Engineer: The target is dodecin, a small bacterial protein. Its sequence: MVEKTIELTGTSTSSIEEAVNVAIGRAAVTIQNLRRFRVKEIRGVVENGVVSQWHVTIDLSFVVSERVHE

The starting binder, an antibody Fv with a heavy and a light chain: VH: EVQLLESGGGVVQPGGSLRLSCAASGFKDGISRDNWVRQAPGRGLEWVSAIFDITESIYYADSVKGRFTISRDNSKNTLYLQMNSLRAEDTAVYYCAKLVLDFLSGGEPVDVTYWGQGTLVTVSS VL: DIVMTQSPLSLPVTPGEPASISCRSSQSLLLFFGLTLLDWYLQKPGQSPQLLIYLASNRFSGVPDRFSGSGSGTDFTLKISRVEAEDVGVYYCMQNRKLPLTFGQGTRLEIK

Modelled complex:
């Protein structure tokens, strides 16, 4: 069993949770068997004294199946 | 620039076989799901098959299961569709469609589908 | 299978006027937090489909800003603010939420 990791950044005007789920959801369209993530960095854009955008960078891990036959 | 070029279409009798190819060029390193989609004359679009880059999982539409086989040769950046036991209802333009996850460190991932020009398969007696 | 239903199937439009195309899915295309797996394509006469809108509302590179997509869940709309002659063709919505991928029946946009 081989596990691979890629680095993605999600963005959201609403929350850190949404930013993470956006990144994972976009990856899920092409990558099956997503397993876990680890947050590497959280950044934000400030406008008019408030956070206007969240940027969350994650390491996203997935598994390549090794039981494929013929 | 990015390019998808299908080939291998033609005229064949019912029960015959054809192998379609889709050569990909100009794509950066990325993760993709490669699809075949067909369009019968005067009809809408119908998904046929897909192969996922990472897991190499393969899926087929019910209408083609057991008759069609999707495969890929990564050394040639070429997607294949082996079509056996062809039927009149398989007559269509066959497109390859490459769904690419483009991701860069510090950037937001983007899911984009690229299409080839299509290759015509005609099954008639 | 997720059924995609488009309306109208035929859309004659006077040049310069707006156009609106509806697409409805039999199941929610929402993944999480507004991430909606719905694409719009245009197939011009004699050409392959070309991507217009992805994730329900994002305009693909090079697509004019007169095209816009909206909606979430099961109801989606493609709008063209001012139809031009080059916009003629068949418009398809497609869901990418589940395999098999499924398309709407198509909307033929024509200049009247």
């Amino acid at each position: 069993m081989v596990e691979k990791t890629i680095e993605l950044t999600g963005t959201s005007t609403s929350s850190i949770e949404e930013a993470v789920n956006v990144a994972i959801g976009r990856a899920a369209v092409t990558i099956q068997n997503l397993r876990r993530f680890r947050v590497k960095e959280i950044r934000g854009v400030v406008e008019n004294g408030v956070v206007s955008q969240w940027h969350v960078t994650i390491d996203l891990s997935f598994v390549v199946s090794e039981r494929v036959h013929e | 620039e990015v390019q998808l070029l299908e080939s291998g279409g033609g005229v064949v009798q019912p029960g015959g076989s054809l192998r379609l190819s889709c050569a990909a060029s100009g794509f950066k390193d990325g993760i993709s799901r490669d699809n075949w989609v067909r369009q019968a004359p005067g009809r809408g679009l119908e998904w046929v098959s897909a192969i996922f880059d990472i897991t190499e999982s393969i899926y087929y539409a019910d209408s083609v299961k057991g008759r069609f086989t999707i495969s890929r040769d990564n050394s040639k950046n070429t997607l294949y569709l082996q079509m056996n036991s062809l039927r009149a209802e398989d007559t269509a333009v066959y497109y390859c469609a490459k769904l690419v996850l483009d991701f860069l460190s510090g950037g937001e991932p983007v899911d984009v589908t690229y299409w080839g020009q299509g290759t015509l398969v005609t099954v008639s007696s | 299978d997720i059924v995609m239903t488009q309306s109208p199937l035929s859309l004659p439009v006077t040049p310069g006027e707006p156009a609106s195309i509806s697409c409805r899915s039999s199941q929610s295309l929402l993944l999480f937090f507004g991430l909606t797996l719905l694409d719009w394509y245009l197939q011009k006469p004699g050409q392959s489909p070309q991507l217009l809108i992805y994730l329900a509302s994002n305009r693909f590179s090079g697509v004019p800003d007169r095209f816009s997509g909206s909606g979430s869940g099961t109801d989606f709309t493609l709008k063209i603010s001012r139809v031009e002659a080059e916009d003629v063709g068949v418009y398809y919505c497609m869901q990418n939420r589940k395999l098999p991928l499924t398309f709407g029946q198509g909307t033929r946009l024509e200049i009247k």

Where does it sit?

Analyst: Along a target helix bearing Glu18, Val22, Arg26, Val29 and Thr30, the loop after it with Gln32, and neighbouring strands with Leu8, Thr9 and Phe62. Numbering is sequential along each chain, not by an antibody scheme. All structures and binding effects here come from prediction, not laboratory measurement.

Engineer: Heavy Glu108, in CDR-H3, hydrogen-bonds to target Thr11 and forms a salt bridge with Arg26. Does E108D improve binding?

Analyst: No, it's predicted to be roughly neutral. Asp108 bonds to Thr11's side chain and backbone and touches Val22 and Arg26, but lacks the salt bridge. The changes may cancel. Glu108 stays.

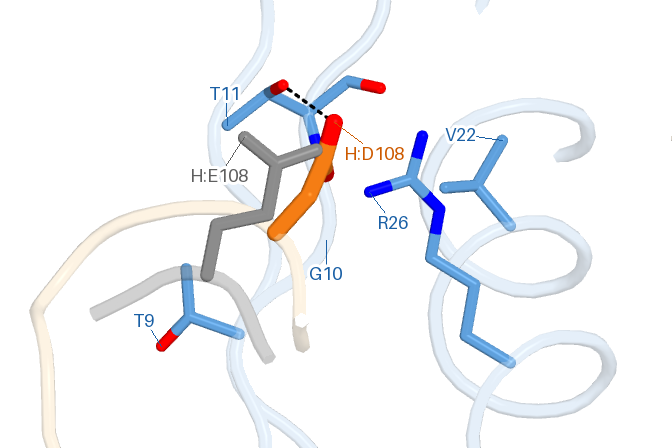
Heavy E108D near target Thr11, Val22 and Arg26, with the old side chain gray, the new one orange and target residues blue. Dashes in these pictures mark polar contacts in a single prediction; the text goes by what most predictions agree on, which may be fewer bonds.

Engineer: Heavy Asp111, in the same loop, rests against target Val29. Gain, loss or no change from D111F?

Analyst: A predicted loss. The mutant can't be placed reliably, so its contacts are unknown. The ring may be too bulky here.

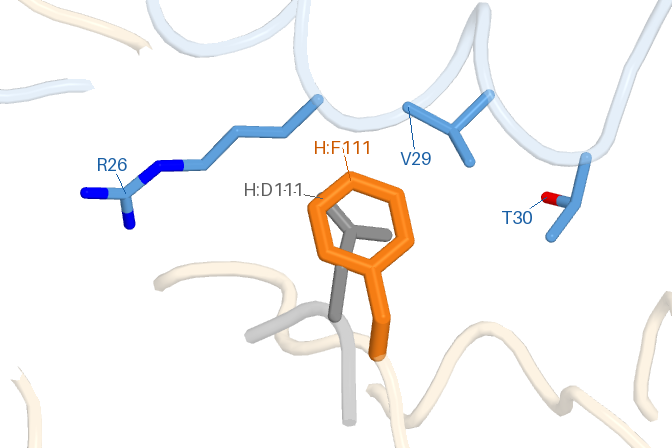
Heavy D111F with target Arg26, Val29 and Thr30.

Engineer: Light Phe33, in CDR-L1, lies against target Glu17, Glu18 and Asn21. Quick question: does F33P make it bind better?

Analyst: Yes, predicted binding goes up, making this the running best. Pro33 only grazes Glu18 and Val22, while heavy Leu101 reaches target Ile31 and heavy Pro109 reaches Ala23. Contacts with target Ile6 and Gly25 drop away. Removing a greasy ring from an acidic patch probably helps, and proline may steady the loop.

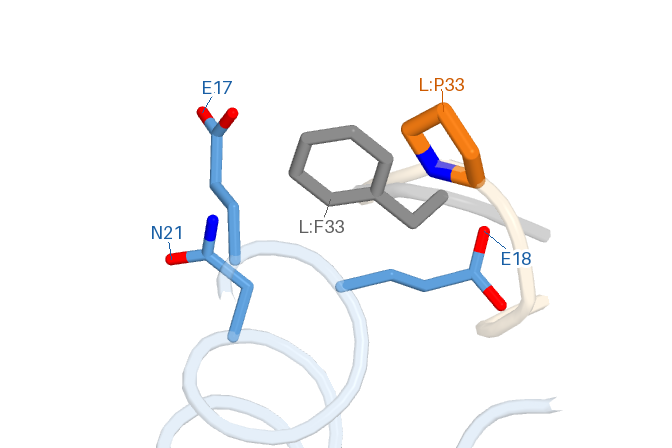
Light F33P with target Glu17, Glu18 and Asn21.

Engineer: Back to heavy Asp111, on target Val29. Is the binder worse after D111S than the running best?

Analyst: No, it's predicted to bind better, and the swap is kept. Ser111 still touches Val29 and adds a hydrogen bond to Thr30, though heavy Leu99 and Leu101 give up some helix contact. A small, neutral hydroxyl seems to suit this spot better than a charge or a ring.

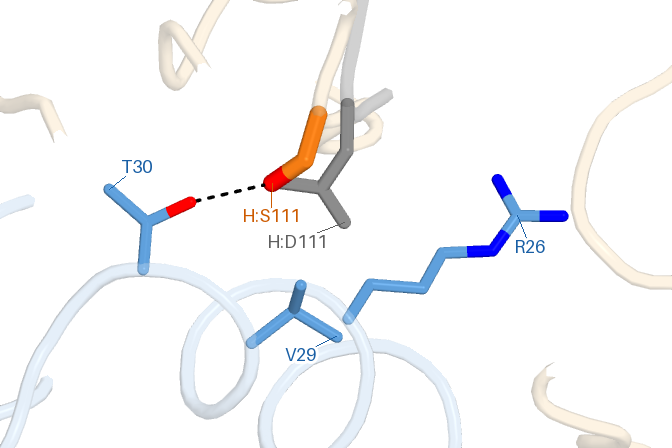
Heavy D111S with target Arg26, Val29 and Thr30.

Engineer: Light Pro33 grazes target Glu18 and Val22. Does P33R improve binding?

Analyst: No, the prediction is about level, so proline stays. Arg33 makes a salt bridge with Glu18 and a hydrogen bond to Ser14. Those may only repay the cost of pinning down a long, flexible side chain.

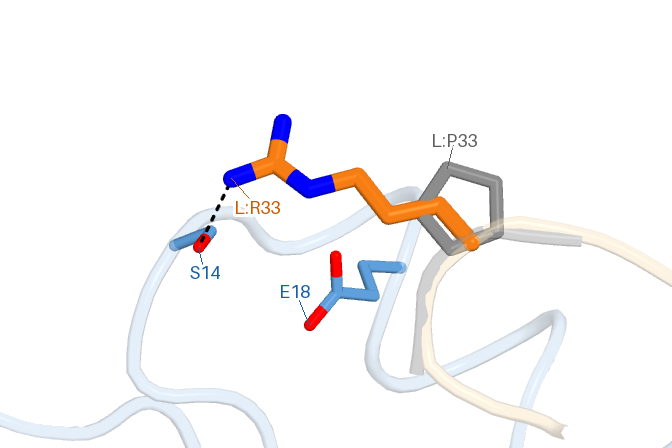
Light P33R with target Ser14 and Glu18.

Engineer: Heavy Phe52, in CDR-H2, leans on target Gln32. Gain, loss or no change from F52Y?

Analyst: Loss, in the prediction. Tyr52 touches both Thr30 and Gln32, and CDR-H3 picks up Ala27 and Ile6, so lost contact isn't the explanation. The added hydroxyl has no evident partner, which could be a cost.

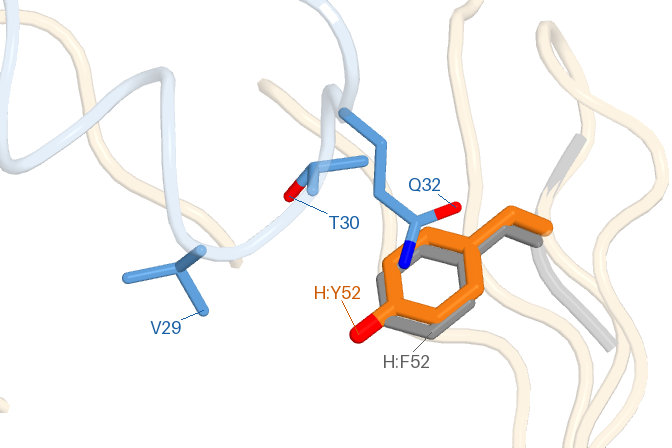
Heavy F52Y with target Val29, Thr30 and Gln32.

Engineer: Heavy Leu104, in CDR-H3, has no lasting contact with the target. Does L104G make it bind better?

Analyst: No, it's expected to bind worse. Gly104 makes no lasting contact either, so contacts don't explain it. Glycine may loosen the loop.

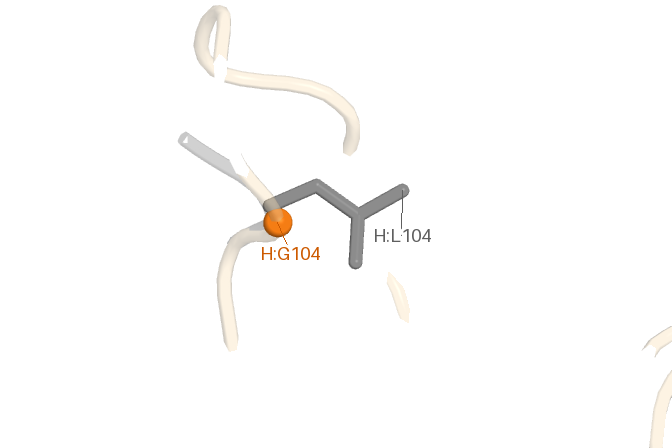
Heavy L104G, with no target residue close enough to draw.

Engineer: Now two heavy swaps together, F52Y and L99V. Phe52 touches target Gln32, and Leu99, in CDR-H3, touches Val29. Is this mutant worse than the running best?

Analyst: No, predicted binding is about the same, and neither is kept. Tyr52 again touches Thr30 and Gln32, Val99 sits against Thr30, and heavy Arg33 hydrogen-bonds to Val29's backbone. Since F52Y alone fares worse, the smaller valine appears to offset it.

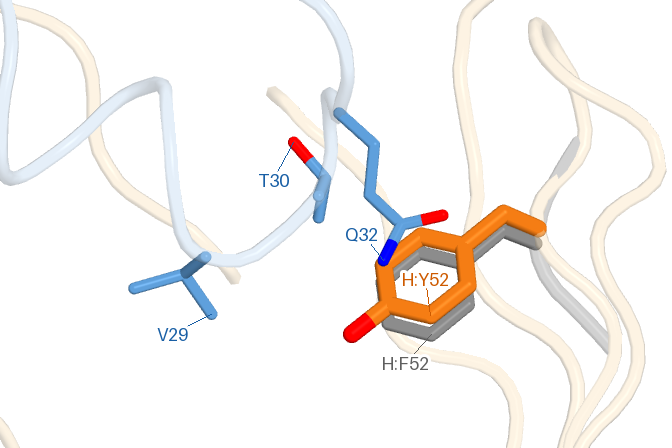
Heavy F52Y in the double mutant, with target Val29, Thr30 and Gln32.

Engineer: Heavy Pro109, in CDR-H3, nestles among target Leu8, Ala23 and Arg26, and its backbone hydrogen-bonds to Arg26. Does P109A improve binding?

Analyst: No, it makes predicted binding worse. Ala109 keeps the hydrogen bond but loses the packing. The proline ring probably fills the space between strand and helix while stiffening the loop.

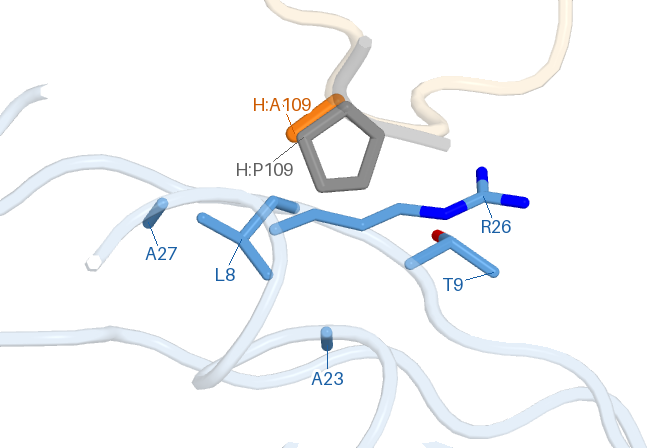
Heavy P109A with target Leu8, Ala23 and Arg26.

Engineer: Light Pro33 again, lightly touching target Glu18 and Val22. Gain, loss or no change from P33L?

Analyst: A computed loss. Leu33 merely brushes Glu18. Like phenylalanine, it puts a sizeable hydrophobic group by an acid, apparently without proline's rigidity or arginine's charge pairing to compensate.

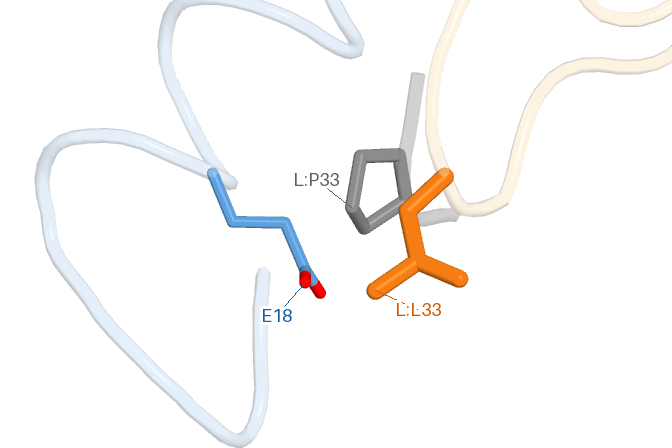
Light P33L with target Glu18.

Engineer: Heavy Leu99 sits on target Val29. Does L99Y make it bind better?

Analyst: No, it's predicted to bind worse. Tyr99 touches Val29 and Thr30, but heavy Gly107 loses its backbone hydrogen bond with target Thr9, Pro109 leaves Ala23, and Leu101 trades target Ile31 for Ala27. The large ring seems to push CDR-H3 out of position.

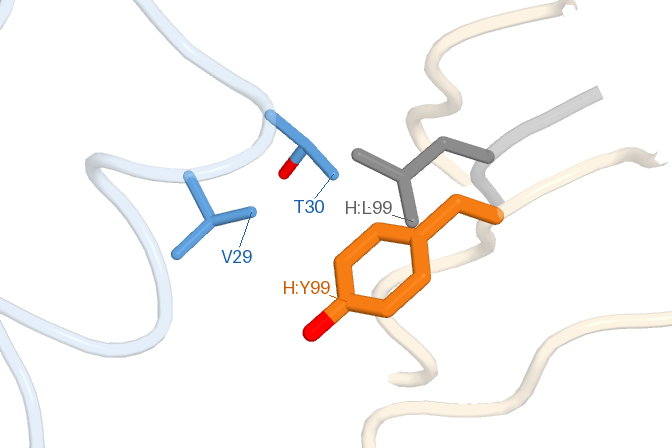
Heavy L99Y with target Val29 and Thr30.

Engineer: Heavy Glu56, in CDR-H2, just reaches target Arg67. Is the binder worse after E56D than the running best?

Analyst: No, modelled binding is about the same. Asp56 brushes His69 instead, and one faint edge contact is probably worth about as much as another. Glu56 stays.

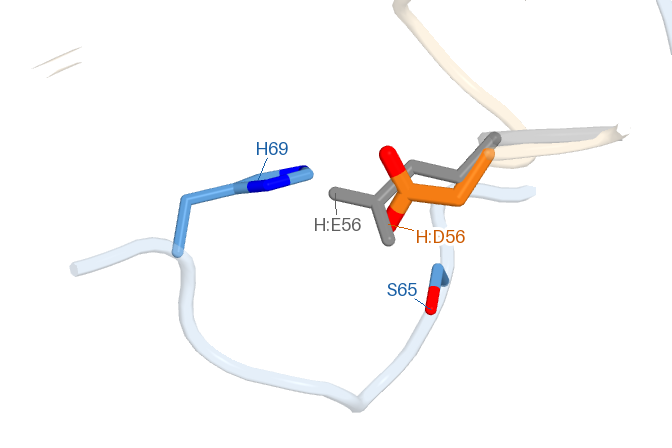
Heavy E56D with target Ser65 and His69.

Engineer: Light Leu55, in CDR-L2, lies against target Arg26. Does L55R improve binding?

Analyst: No, it makes predicted binding far worse, and no dependable bound arrangement emerges. A positive charge beside Arg26 would be repelled, which is the likely cause.

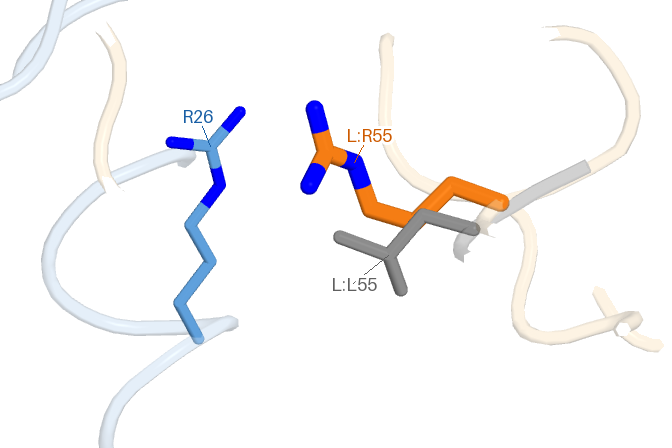
Light L55R with target Arg26.

Engineer: Next, heavy L99V with light F32V. Leu99 touches target Val29, and Phe32, in CDR-L1, covers Asn21, Val22 and Gly25. Gain, loss or no change?

Analyst: A predicted gain, and both go into the running best. Val99 skims Thr30, and Val32 holds Asn21 and Val22. Light Leu31 regains Gly25, and light Leu35 adds Val22 and Arg26. Smaller side chains may let CDR-L1 settle onto the helix, but this mutant alone can't divide the credit.

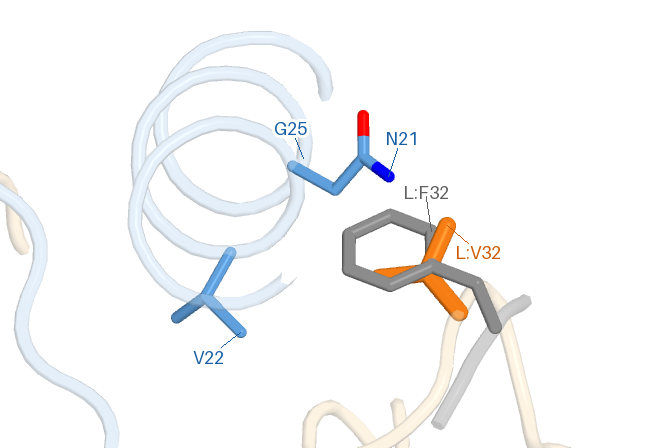
Light F32V in the double mutant, with target Asn21, Val22 and Gly25.

Engineer: Light Val32 now touches target Asn21 and Val22. Does reversing it with V32F, while keeping heavy Val99, make it bind better?

Analyst: No, predicted binding falls. Phe32 lies over Glu17, Glu18 and Asn21, and those added Leu31 and Leu35 contacts vanish. So Val32 itself helps in this background, probably by leaving its neighbours room.

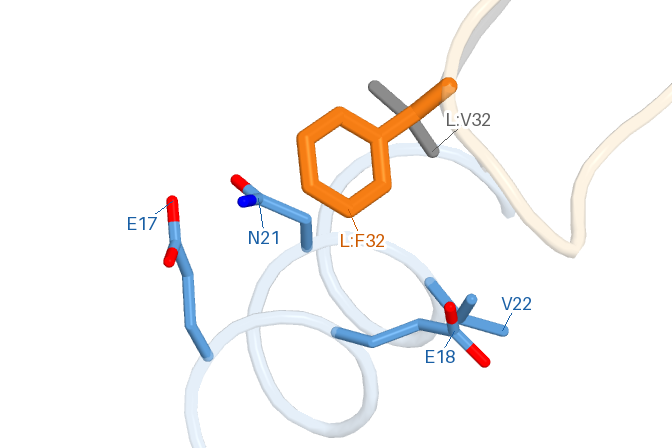
Light V32F with target Glu17, Glu18, Asn21 and Val22.

Engineer: Consider heavy Y59A with light L55P. Tyr59, in CDR-H2, hydrogen-bonds to target Gln32, and Leu55 touches Arg26. Is this mutant worse than the running best?

Analyst: No, it's predicted to bind about the same, and neither is kept. Both new residues lack lasting target contact, and the hydrogen bonds from heavy Pro109 to Arg26 and heavy Ser111 to Thr30 go too, while heavy Val99 settles on Thr30. The contacts don't explain why that costs so little, and the swaps' separate effects are unknown.

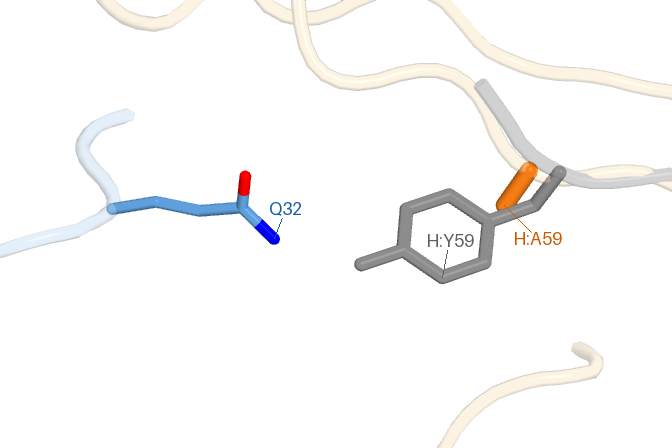
Heavy Y59A in the double mutant, with target Gln32.

Engineer: Heavy Gly106, in CDR-H3, hydrogen-bonds through its backbone to target Thr9. Does G106S improve binding?

Analyst: Yes, in the prediction, and it becomes the running best. Ser106 keeps that bond, and heavy Glu108 recovers its salt bridge with Arg26, which had lapsed along the way. The new side chain makes no evident target contact, so it may act by restraining the loop.

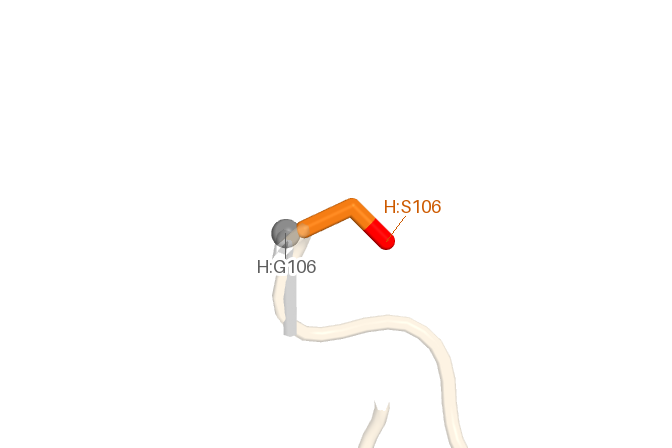
Heavy G106S, with no target residue close enough to draw.

Engineer: Light Leu35, in CDR-L1, packs against target Val22, Gly25 and Arg26. Gain, loss or no change from L35Y?

Analyst: A large predicted loss. Tyr35 holds only Arg26. Light Leu37 reaches Val29, but heavy Ser111 loses Val29 and Thr30, and light Val32 loses Asn21. The ring probably can't fit this close to the helix and displaces the binder.

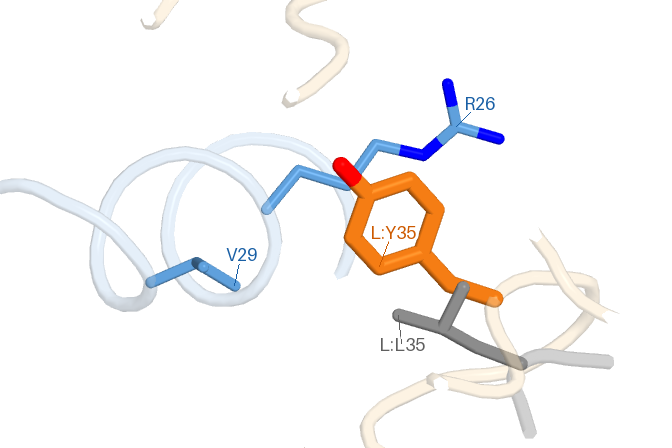
Light L35Y, with the old binder laid onto the new pose, near target Arg26 and Val29.

Engineer: Which design is best overall?

Analyst: The one with heavy L99V, G106S and D111S and light F32V and F33P: VH: EVQLLESGGGVVQPGGSLRLSCAASGFKDGISRDNWVRQAPGRGLEWVSAIFDITESIYYADSVKGRFTISRDNSKNTLYLQMNSLRAEDTAVYYCAKVVLDFLSSGEPVSVTYWGQGTLVTVSS VL: DIVMTQSPLSLPVTPGEPASISCRSSQSLLLVPGLTLLDWYLQKPGQSPQLLIYLASNRFSGVPDRFSGSGSGTDFTLKISRVEAEDVGVYYCMQNRKLPLTFGQGTRLEIK

It's predicted to bind far better than the start, with moderate confidence in the modelled interface.

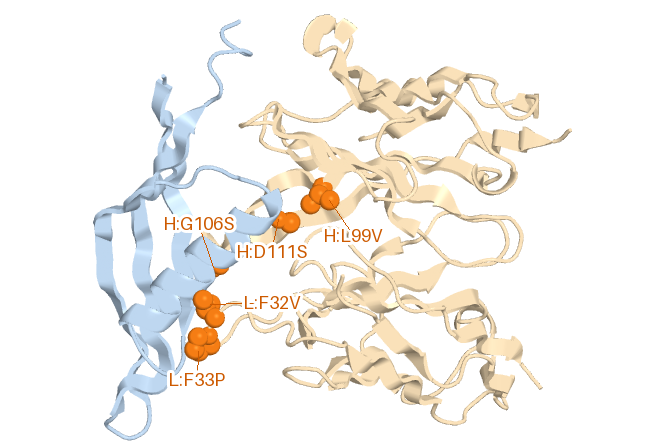
The whole final complex, with the target pale blue, the binder pale orange and side chains that differ from the start as orange spheres.

Engineer: So what does this target want from a binder?

Analyst: The predictions favor compact side chains along its helix. On the light chain, that means valine at 32 and leucine at 35, around target Val22. At light 33, by Glu18, proline is favored and arginine does about as well.

On the heavy chain, they favor serine at 111, beside target Val29 and Thr30, a modest aliphatic residue at 99, and proline at 109, among Leu8, Ala23 and Arg26. Either acid serves at 108, by Thr11. The backbone of heavy 106 and 107 bonds to Thr9, with serine preferred over glycine at 106. CDR-H2 covers target Gln32 and Phe62, with phenylalanine preferred at 52 and hydrogen bonds to Gln32 from Thr55, Ser57 and Tyr59.

They disfavor aromatic rings at heavy 99 and 111 and light 32 and 35, large hydrophobic groups at light 33, and glycine at heavy 104, even though that position lies off the target. The steepest predicted losses come from tyrosine at light 35 and from arginine at light 55, facing the target's own Arg26.